The target was a putative fructosamine 3-kinase from a Synechococcus strain.

Target sequence: MAPALNRGGWRDDWGSAFLELRLRPQLEILDGLQLDSTDLNPLLLRLAEHLNEHQPRPALVHGDLWGGNAASLSDGRGSIFDPASWWADREVDLAMTRLFGGFGEAFRSAYREVIPDASGADDRVEIYNLYHLLNHANLFGGSYLIQCRASLKDLARRL

Starting nanobody, numbered sequentially along the chain: QVQLVESGGGLVQAGGSLRLSCAASERTFSLFASGWFRQAPGKEREFVAAIDSSGGRTDYADSVKGRFTISRDNNKNTISLQMNSLKPEDTAVYYCAANLLWRGPGRAEEYYHWGQGTQVTVSS

Here is the predicted structure of the unmutated complex.
Amino acid sequence: MAPALNRGGWRDDWGSAFLELRLRPQLEILDGLQLDSTDLNPLLLRLAEHLNEHQPRPALVHGDLWGGNAASLSDGRGSIFDPASWWADREVDLAMTRLFGGFGEAFRSAYREVIPDASGADDRVEIYNLYHLLNHANLFGGSYLIQCRASLKDLARRL
Amino acid sequence: QVQLVESGGGLVQAGGSLRLSCAASERTFSLFASGWFRQAPGKEREFVAAIDSSGGRTDYADSVKGRFTISRDNNKNTISLQMNSLKPEDTAVYYCAANLLWRGPGRAEEYYHWGQGTQVTVSS
Repeated sequence: MAPALNRGGWRDDWGSAFLELRLRPQLEILDGLQLDSTDLNPLLLRLAEHLNEHQPRPALVHGDLWGGNAASLSDGRGSIFDPASWWADREVDLAMTRLFGGFGEAFRSAYREVIPDASGADDRVEIYNLYHLLNHANLFGGSYLIQCRASLKDLARRL
Repeated sequence: QVQLVESGGGLVQAGGSLRLSCAASERTFSLFASGWFRQAPGKEREFVAAIDSSGGRTDYADSVKGRFTISRDNNKNTISLQMNSLKPEDTAVYYCAANLLWRGPGRAEEYYHWGQGTQVTVSS
């Protein structure tokens, strides 16, 4: 893992780190072309505050955990590969399993048997996946921009 | 809500110095890019200086380059403007502003959060 990123981006509060390291870079690329960033200030502040209250223990996450980076082996064991690892809330990986498909409730139930959900986990799924939507909008445009706007509107209503 | 409070304004003779400070009540203030604007009577609010959230990027209006220095202390949630070699033309109300995204040298409408302002008067 990148020690400088871990030391610089995490030391204060998780919500501050997430906004600074994940959301801000993507939003600054999209600036002025697709989003009114002035309207985003109250929402982004509430997102950071919401995550700061959560205060998760740092975990080394896969970082790109979707169906294309997982497989079942011939002996029945699971395999995950092609990570983009960083130190984060473990829920980041769980949230991504809900976004692009490839993981079912059996996976999530088995995971919960080992480590139960933290309070508020369902509320954080859309926050964590906003990064992936923004990143895909930056890379591919099109319907991902529409999905970003919908997610931002939904988060503004809920938070 | 981010609440911004400016201080350090006052009356100073031309050639003198003042240091303005902007304190934020919000503990996530270290996420914000910040800037100073000023407004003289009868004029539009104009950009003075900006600093990004880490302090690694700064920008200044041409009229103040070399005389003014913006800085930040994220441990104290403060932004400062050191103003040296003051001229009567620097007389204005100075406003602290903040925005979660970097705007650099921009227009006032590109900043979301604002303080109440502090008066700086430079006598000849």

All structures and binding outcomes here are computed predictions, with no measurements behind them.

The first variant made two mutations in the nanobody's CDR3 loop, R103N and E110K. The starting design had no reliable pose, so neither old residue had contacts to assign. Predicted affinity was higher, and this became the working design. Neither Asn103 nor Lys110 touched the target consistently, which left the gain unexplained.

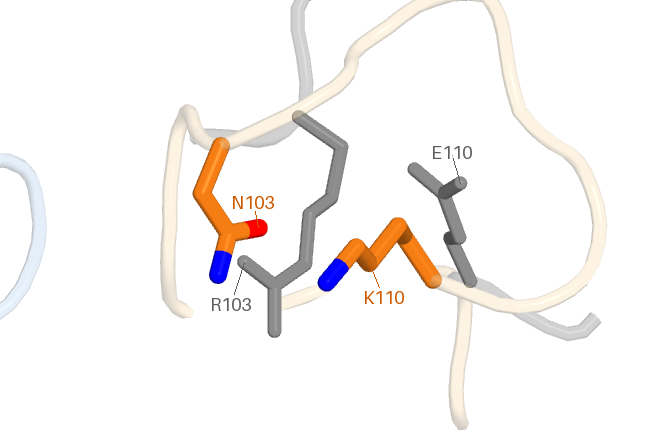
R103N and E110K, with old side chains gray and new ones orange; target residues, blue in these close-ups, are too distant to appear. Dashes in these pictures mark polar contacts in a single prediction; some don't hold up in repeat predictions, and the text doesn't count them.

Next came L100Q and W102R. The binder's Leu100 had rested against target residues Asn41, Leu44 and Leu45, with backbone hydrogen bonds to Arg24 and Asn41. Trp102 had bonded through its backbone to the target's Glu28. Predicted affinity fell sharply, and no dependable pose remained. Polar glutamine probably suited the leucine patch poorly, though either mutation could have been responsible.

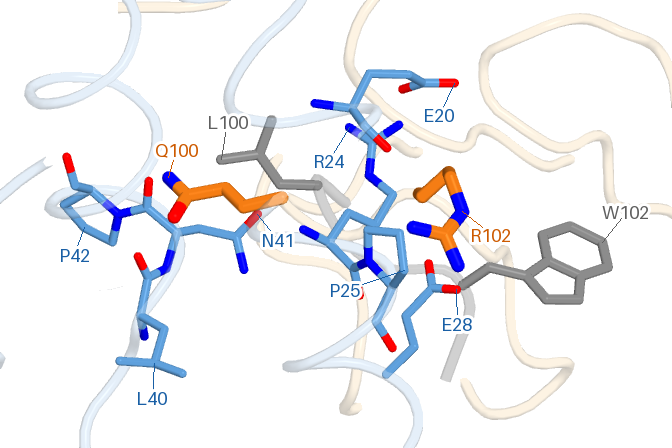
L100Q and W102R overlaid on the earlier pose, near target residues Arg24, Glu28 and Asn41.

N99D altered a CDR3 asparagine that hydrogen-bonded to the target's Asn41. This variant was superior by the score and became the working design. Asp99 kept the bond. Aspartate has nearly the same shape as asparagine, and its charged carboxylate may have been a better acceptor for the target's amide.

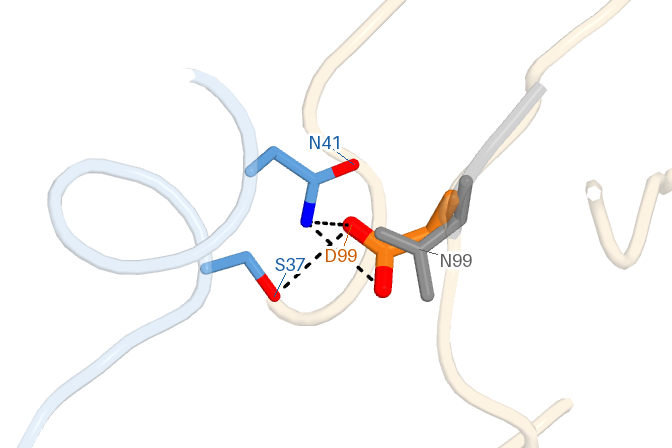
N99D beside target residues Ser37 and Asn41.

F32V and W102K were then tried together. Phe32, in CDR1, had only grazed the target's Arg24, Asn41 and Leu45, while Trp102 had made its backbone bond to Glu28. The result was much lower predicted affinity, with no trustworthy pose. Lysine can make the same backbone bond, so lost aromatic bulk at either position may have mattered more.

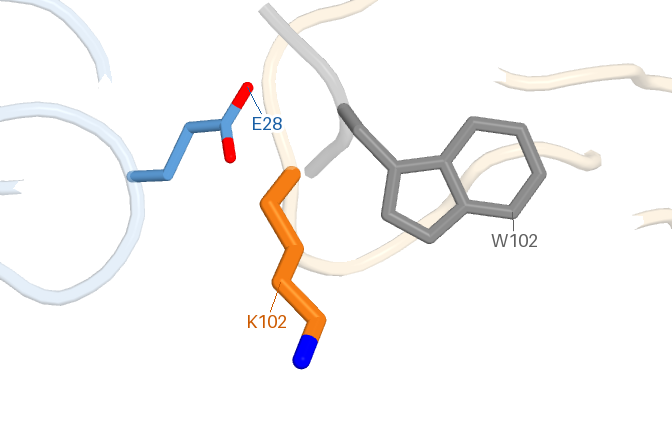
W102K overlaid on the earlier pose, beside the target's Glu28.

Y112V replaced a CDR3 tyrosine that lay against the target's Thr38, Asn41 and Pro42. By the score, the variant was far inferior, and its placement became uncertain. Aromatic rings pack well against proline, and valine was probably too short to cover that surface.

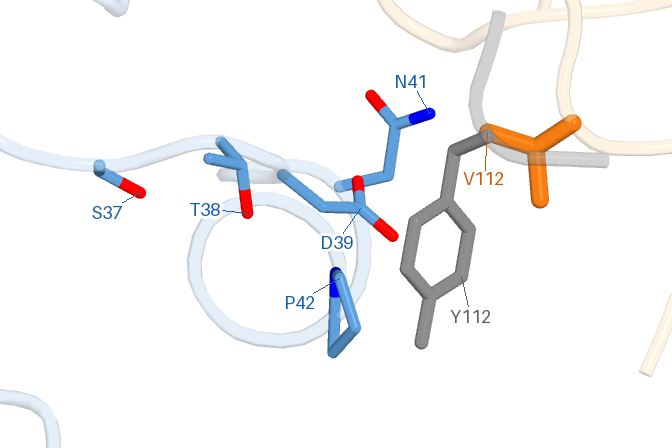
Y112V with target residues Thr38, Asn41 and Pro42.

The following variant combined D99Q with L101N. Asp99 had supplied the hydrogen bond to the target's Asn41, and Leu101 had nestled against its Arg24, Leu27 and Glu28. Predicted affinity dropped steeply, leaving no clear pose. Glutamine may have overshot the bonding partner, or asparagine may have been too polar for a site built from leucine and the carbon stems of charged side chains.

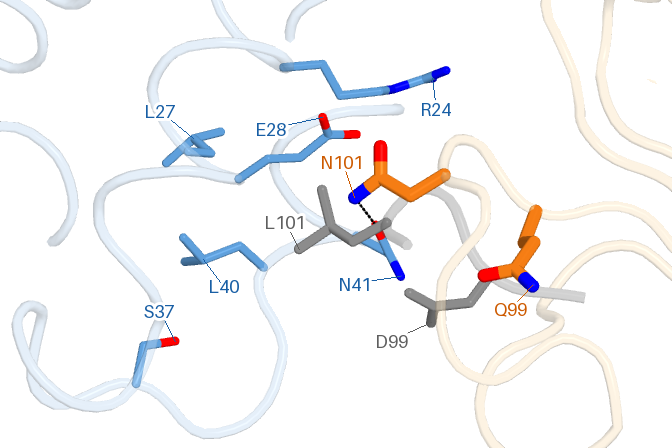
D99Q and L101N near target residues Arg24, Leu27, Glu28 and Asn41.

L100K was paired with K110R. Leu100 had sat among the target's Leu19, Asn41, Leu44 and Leu45, bonding to Asn41 through its backbone, whereas Lys110 had merely brushed Ser37. This pair was much worse by the score and could not be placed reliably. Burying a charge among three leucines seemed the likelier problem, although the mutations were not separated.

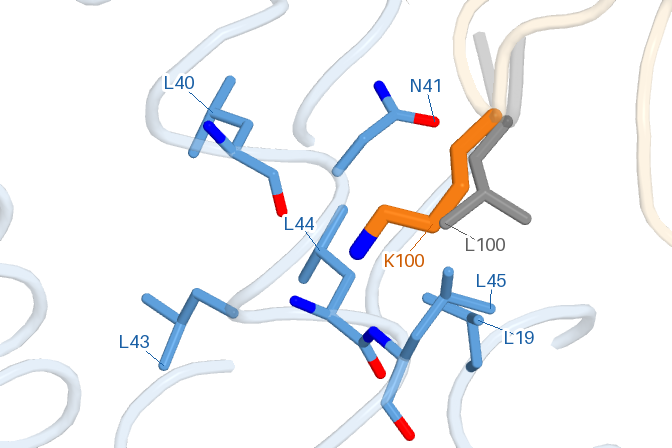
L100K overlaid on the earlier pose, among target residues Leu19, Asn41, Leu44 and Leu45.

F32G and L100F changed the lightly engaged Phe32 and the leucine lodged against the target's Leu19, Leu44 and Leu45. Predicted affinity was far lower, and the pose became uncertain. Phenylalanine is hydrophobic, but its rigid ring may not have fitted the leucine's space. Alternatively, glycine could have loosened CDR1.

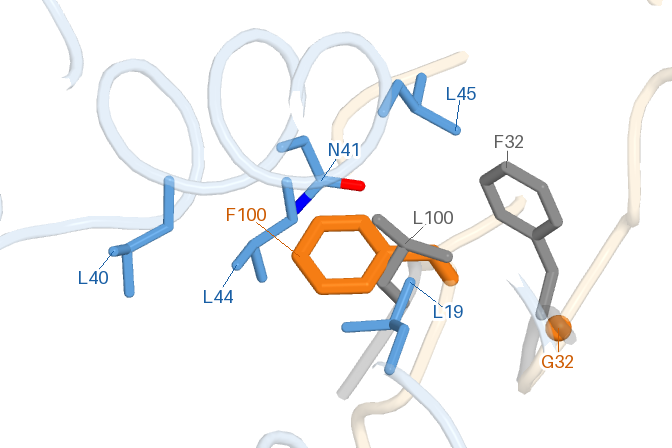
F32G and L100F overlaid on the earlier pose, near target residues Leu19, Leu44 and Leu45.

Another variant carried D99E and Y111G. Asp99 had bonded to the target's Asn41, while Tyr111 had no consistent target contact. A large loss of predicted affinity followed, with no settled pose. Glutamate kept the charge but may have reached too far, and removing the tyrosine could have deprived CDR3 of internal support.

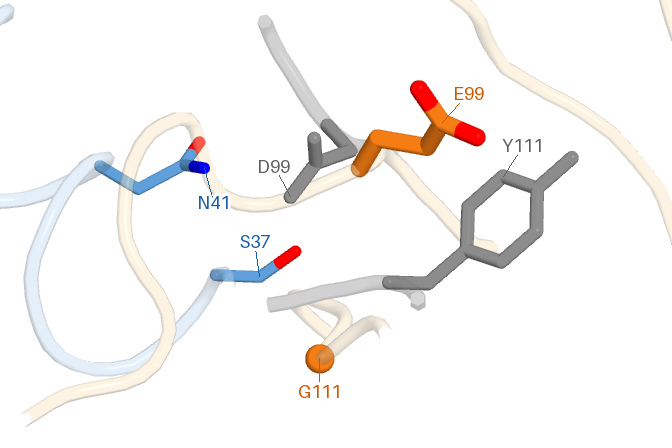
D99E and Y111G overlaid on the earlier pose, with target residues Ser37 and Asn41.

Y112H put a different ring in place of the tyrosine covering the target's Thr38, Asn41 and Pro42. The variant proved greatly inferior by the score and lacked a credible pose. Aromatic character alone was apparently insufficient, perhaps because histidine is smaller and more polar.

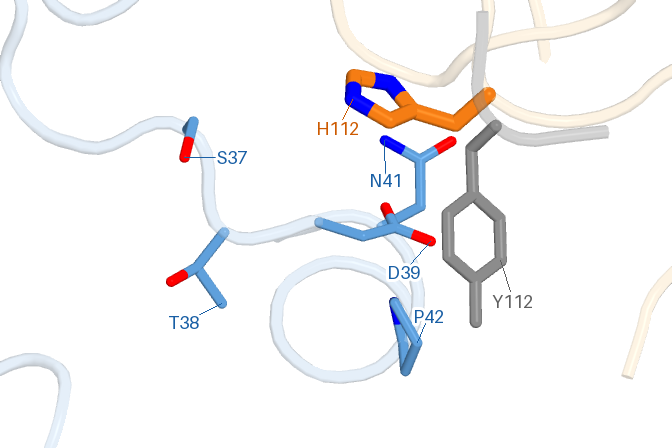
Y112H facing target residues Thr38, Asn41 and Pro42.

D99G removed the binder side chain that hydrogen-bonded to the target's Asn41. Predicted affinity plunged, and no convincing pose survived. This single mutation showed that the position mattered in its own right, probably through the bond, through restraint of the loop, or both.

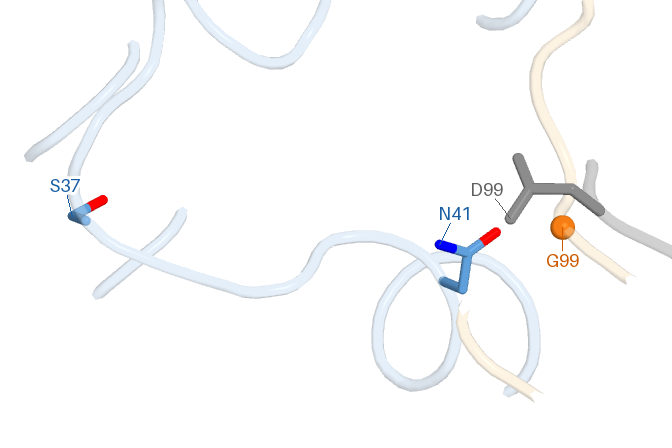
D99G near target residues Ser37 and Asn41.

S34V and L101F arrived together. Ser34, in CDR1, had no steady contact with the target, and Leu101 had leaned on its Arg24, Leu27 and Glu28. Predicted affinity rose, making this the working design. Phe101 kept those partners and added the target's Leu44, while Val34 made no regular contact and the Trp102 backbone bond to Glu28 disappeared. The larger ring plausibly filled the site better, though valine may have helped indirectly.

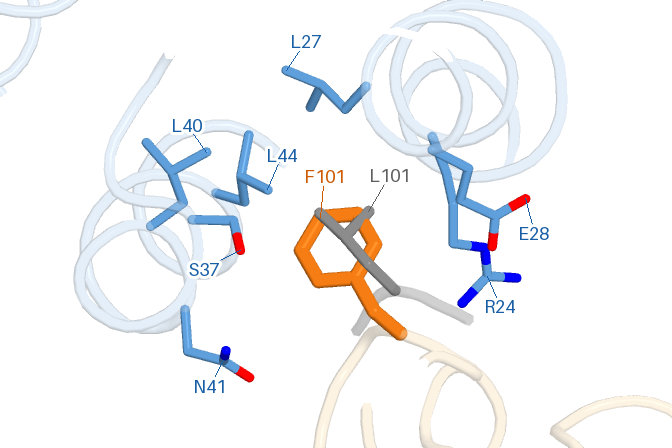
L101F among target residues Arg24, Leu27, Glu28 and Leu44.

L31I swapped a CDR1 leucine for its isomer. Leu31 had touched the target's Ser16 and formed a backbone hydrogen bond to Arg24. The variant was inferior by the score and was set aside. Ile31 preserved both interactions, so the contacts did not account for the decline. Branching closer to the backbone may have suited the loop less well.

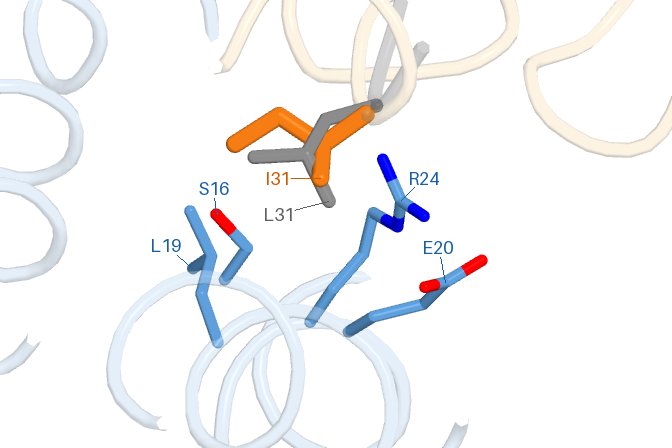
L31I beside target residues Ser16 and Arg24.

D99T and Y112S altered the two binder residues that respectively bonded to the target's Asn41 and packed against Asn41 and Pro42. Predicted affinity was much lower. Thr99 retained the hydrogen bond, but Ser112 reached only Asn41. Other contacts shifted too: the binder's Thr28 took up the target's Leu45 as Leu100 lost it, and Phe101 traded Arg24 for Asn41. Uncovering Pro42 was a plausible cause, consistent with the other tyrosine replacements, though threonine may have contributed.

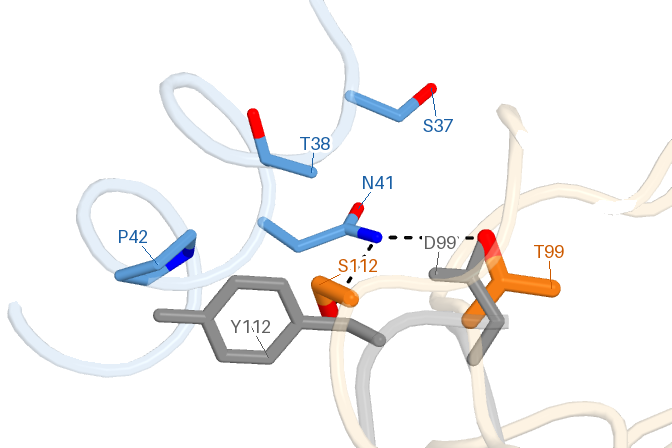
D99T and Y112S with target residues Asn41 and Pro42.

F32L was combined with N103R, which restored the original arginine. Phe32 now packed against the target's Leu45, and Asn103 had no stable contact. The variant came out superior by the score and was kept. Leu32 maintained the Leu45 contact, while Arg103 lightly touched the target's Asp31, Ser37 and Thr38. A snugger leucine pairing or a weak attraction to Asp31 could have explained the gain.

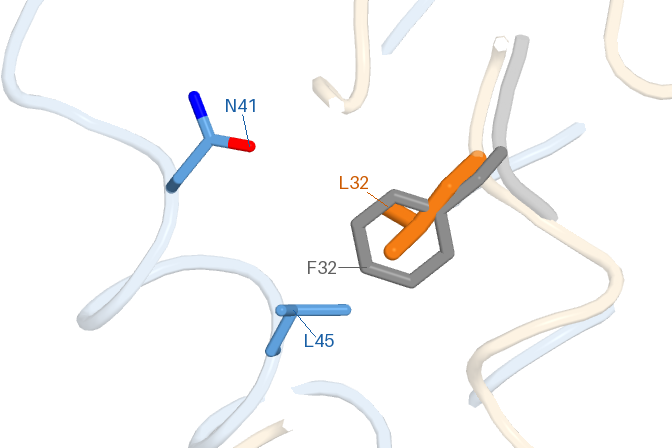
F32L beside target residues Asn41 and Leu45.

That variant was the best overall, with a confidently modelled interface and far higher predicted affinity than the start. It carried F32L, S34V, N99D, L101F and E110K.

Final sequence: QVQLVESGGGLVQAGGSLRLSCAASERTFSLLAVGWFRQAPGKEREFVAAIDSSGGRTDYADSVKGRFTISRDNNKNTISLQMNSLKPEDTAVYYCAADLFWRGPGRAEKYYHWGQGTQVTVSS

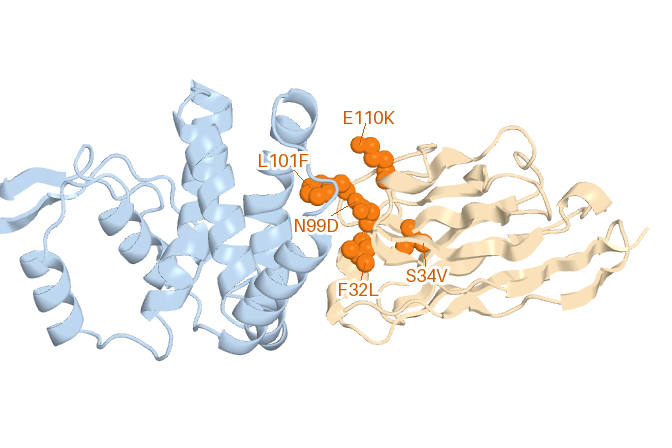
The final complex, with the target pale blue, the binder pale orange and side chains that differ from the start as orange spheres.

For this target, the predictions favored a CDR3 that combined hydrophobic packing with hydrogen bonds around the target's Asn41. Binder position 100 did best as leucine, meeting the target's Leu19, Leu44 and Leu45. Position 101 suited a large nonpolar ring against Arg24, Leu27, Glu28, Ser37 and Leu44, and position 112 needed tyrosine over Asn41 and Pro42. At position 99, the short acceptor aspartate was preferred, bonding to Asn41 alongside the binder's His113 and Leu100 backbone.

In CDR1, the favored design had leucines at 31 and 32, against the target's Ser16 and Leu45, and Arg27 in a salt bridge with the target's Asp13. The binder's Arg27 and His113 were never varied.

The predictions argued most directly against glycine at 99, smaller side chains at 112 and isoleucine at 31. Paired mutations also cautioned, less conclusively, against polar residues at 100 or 101, a ring at 100, longer side chains at 99, very small ones at 32, and exchanging Trp102 for a basic residue.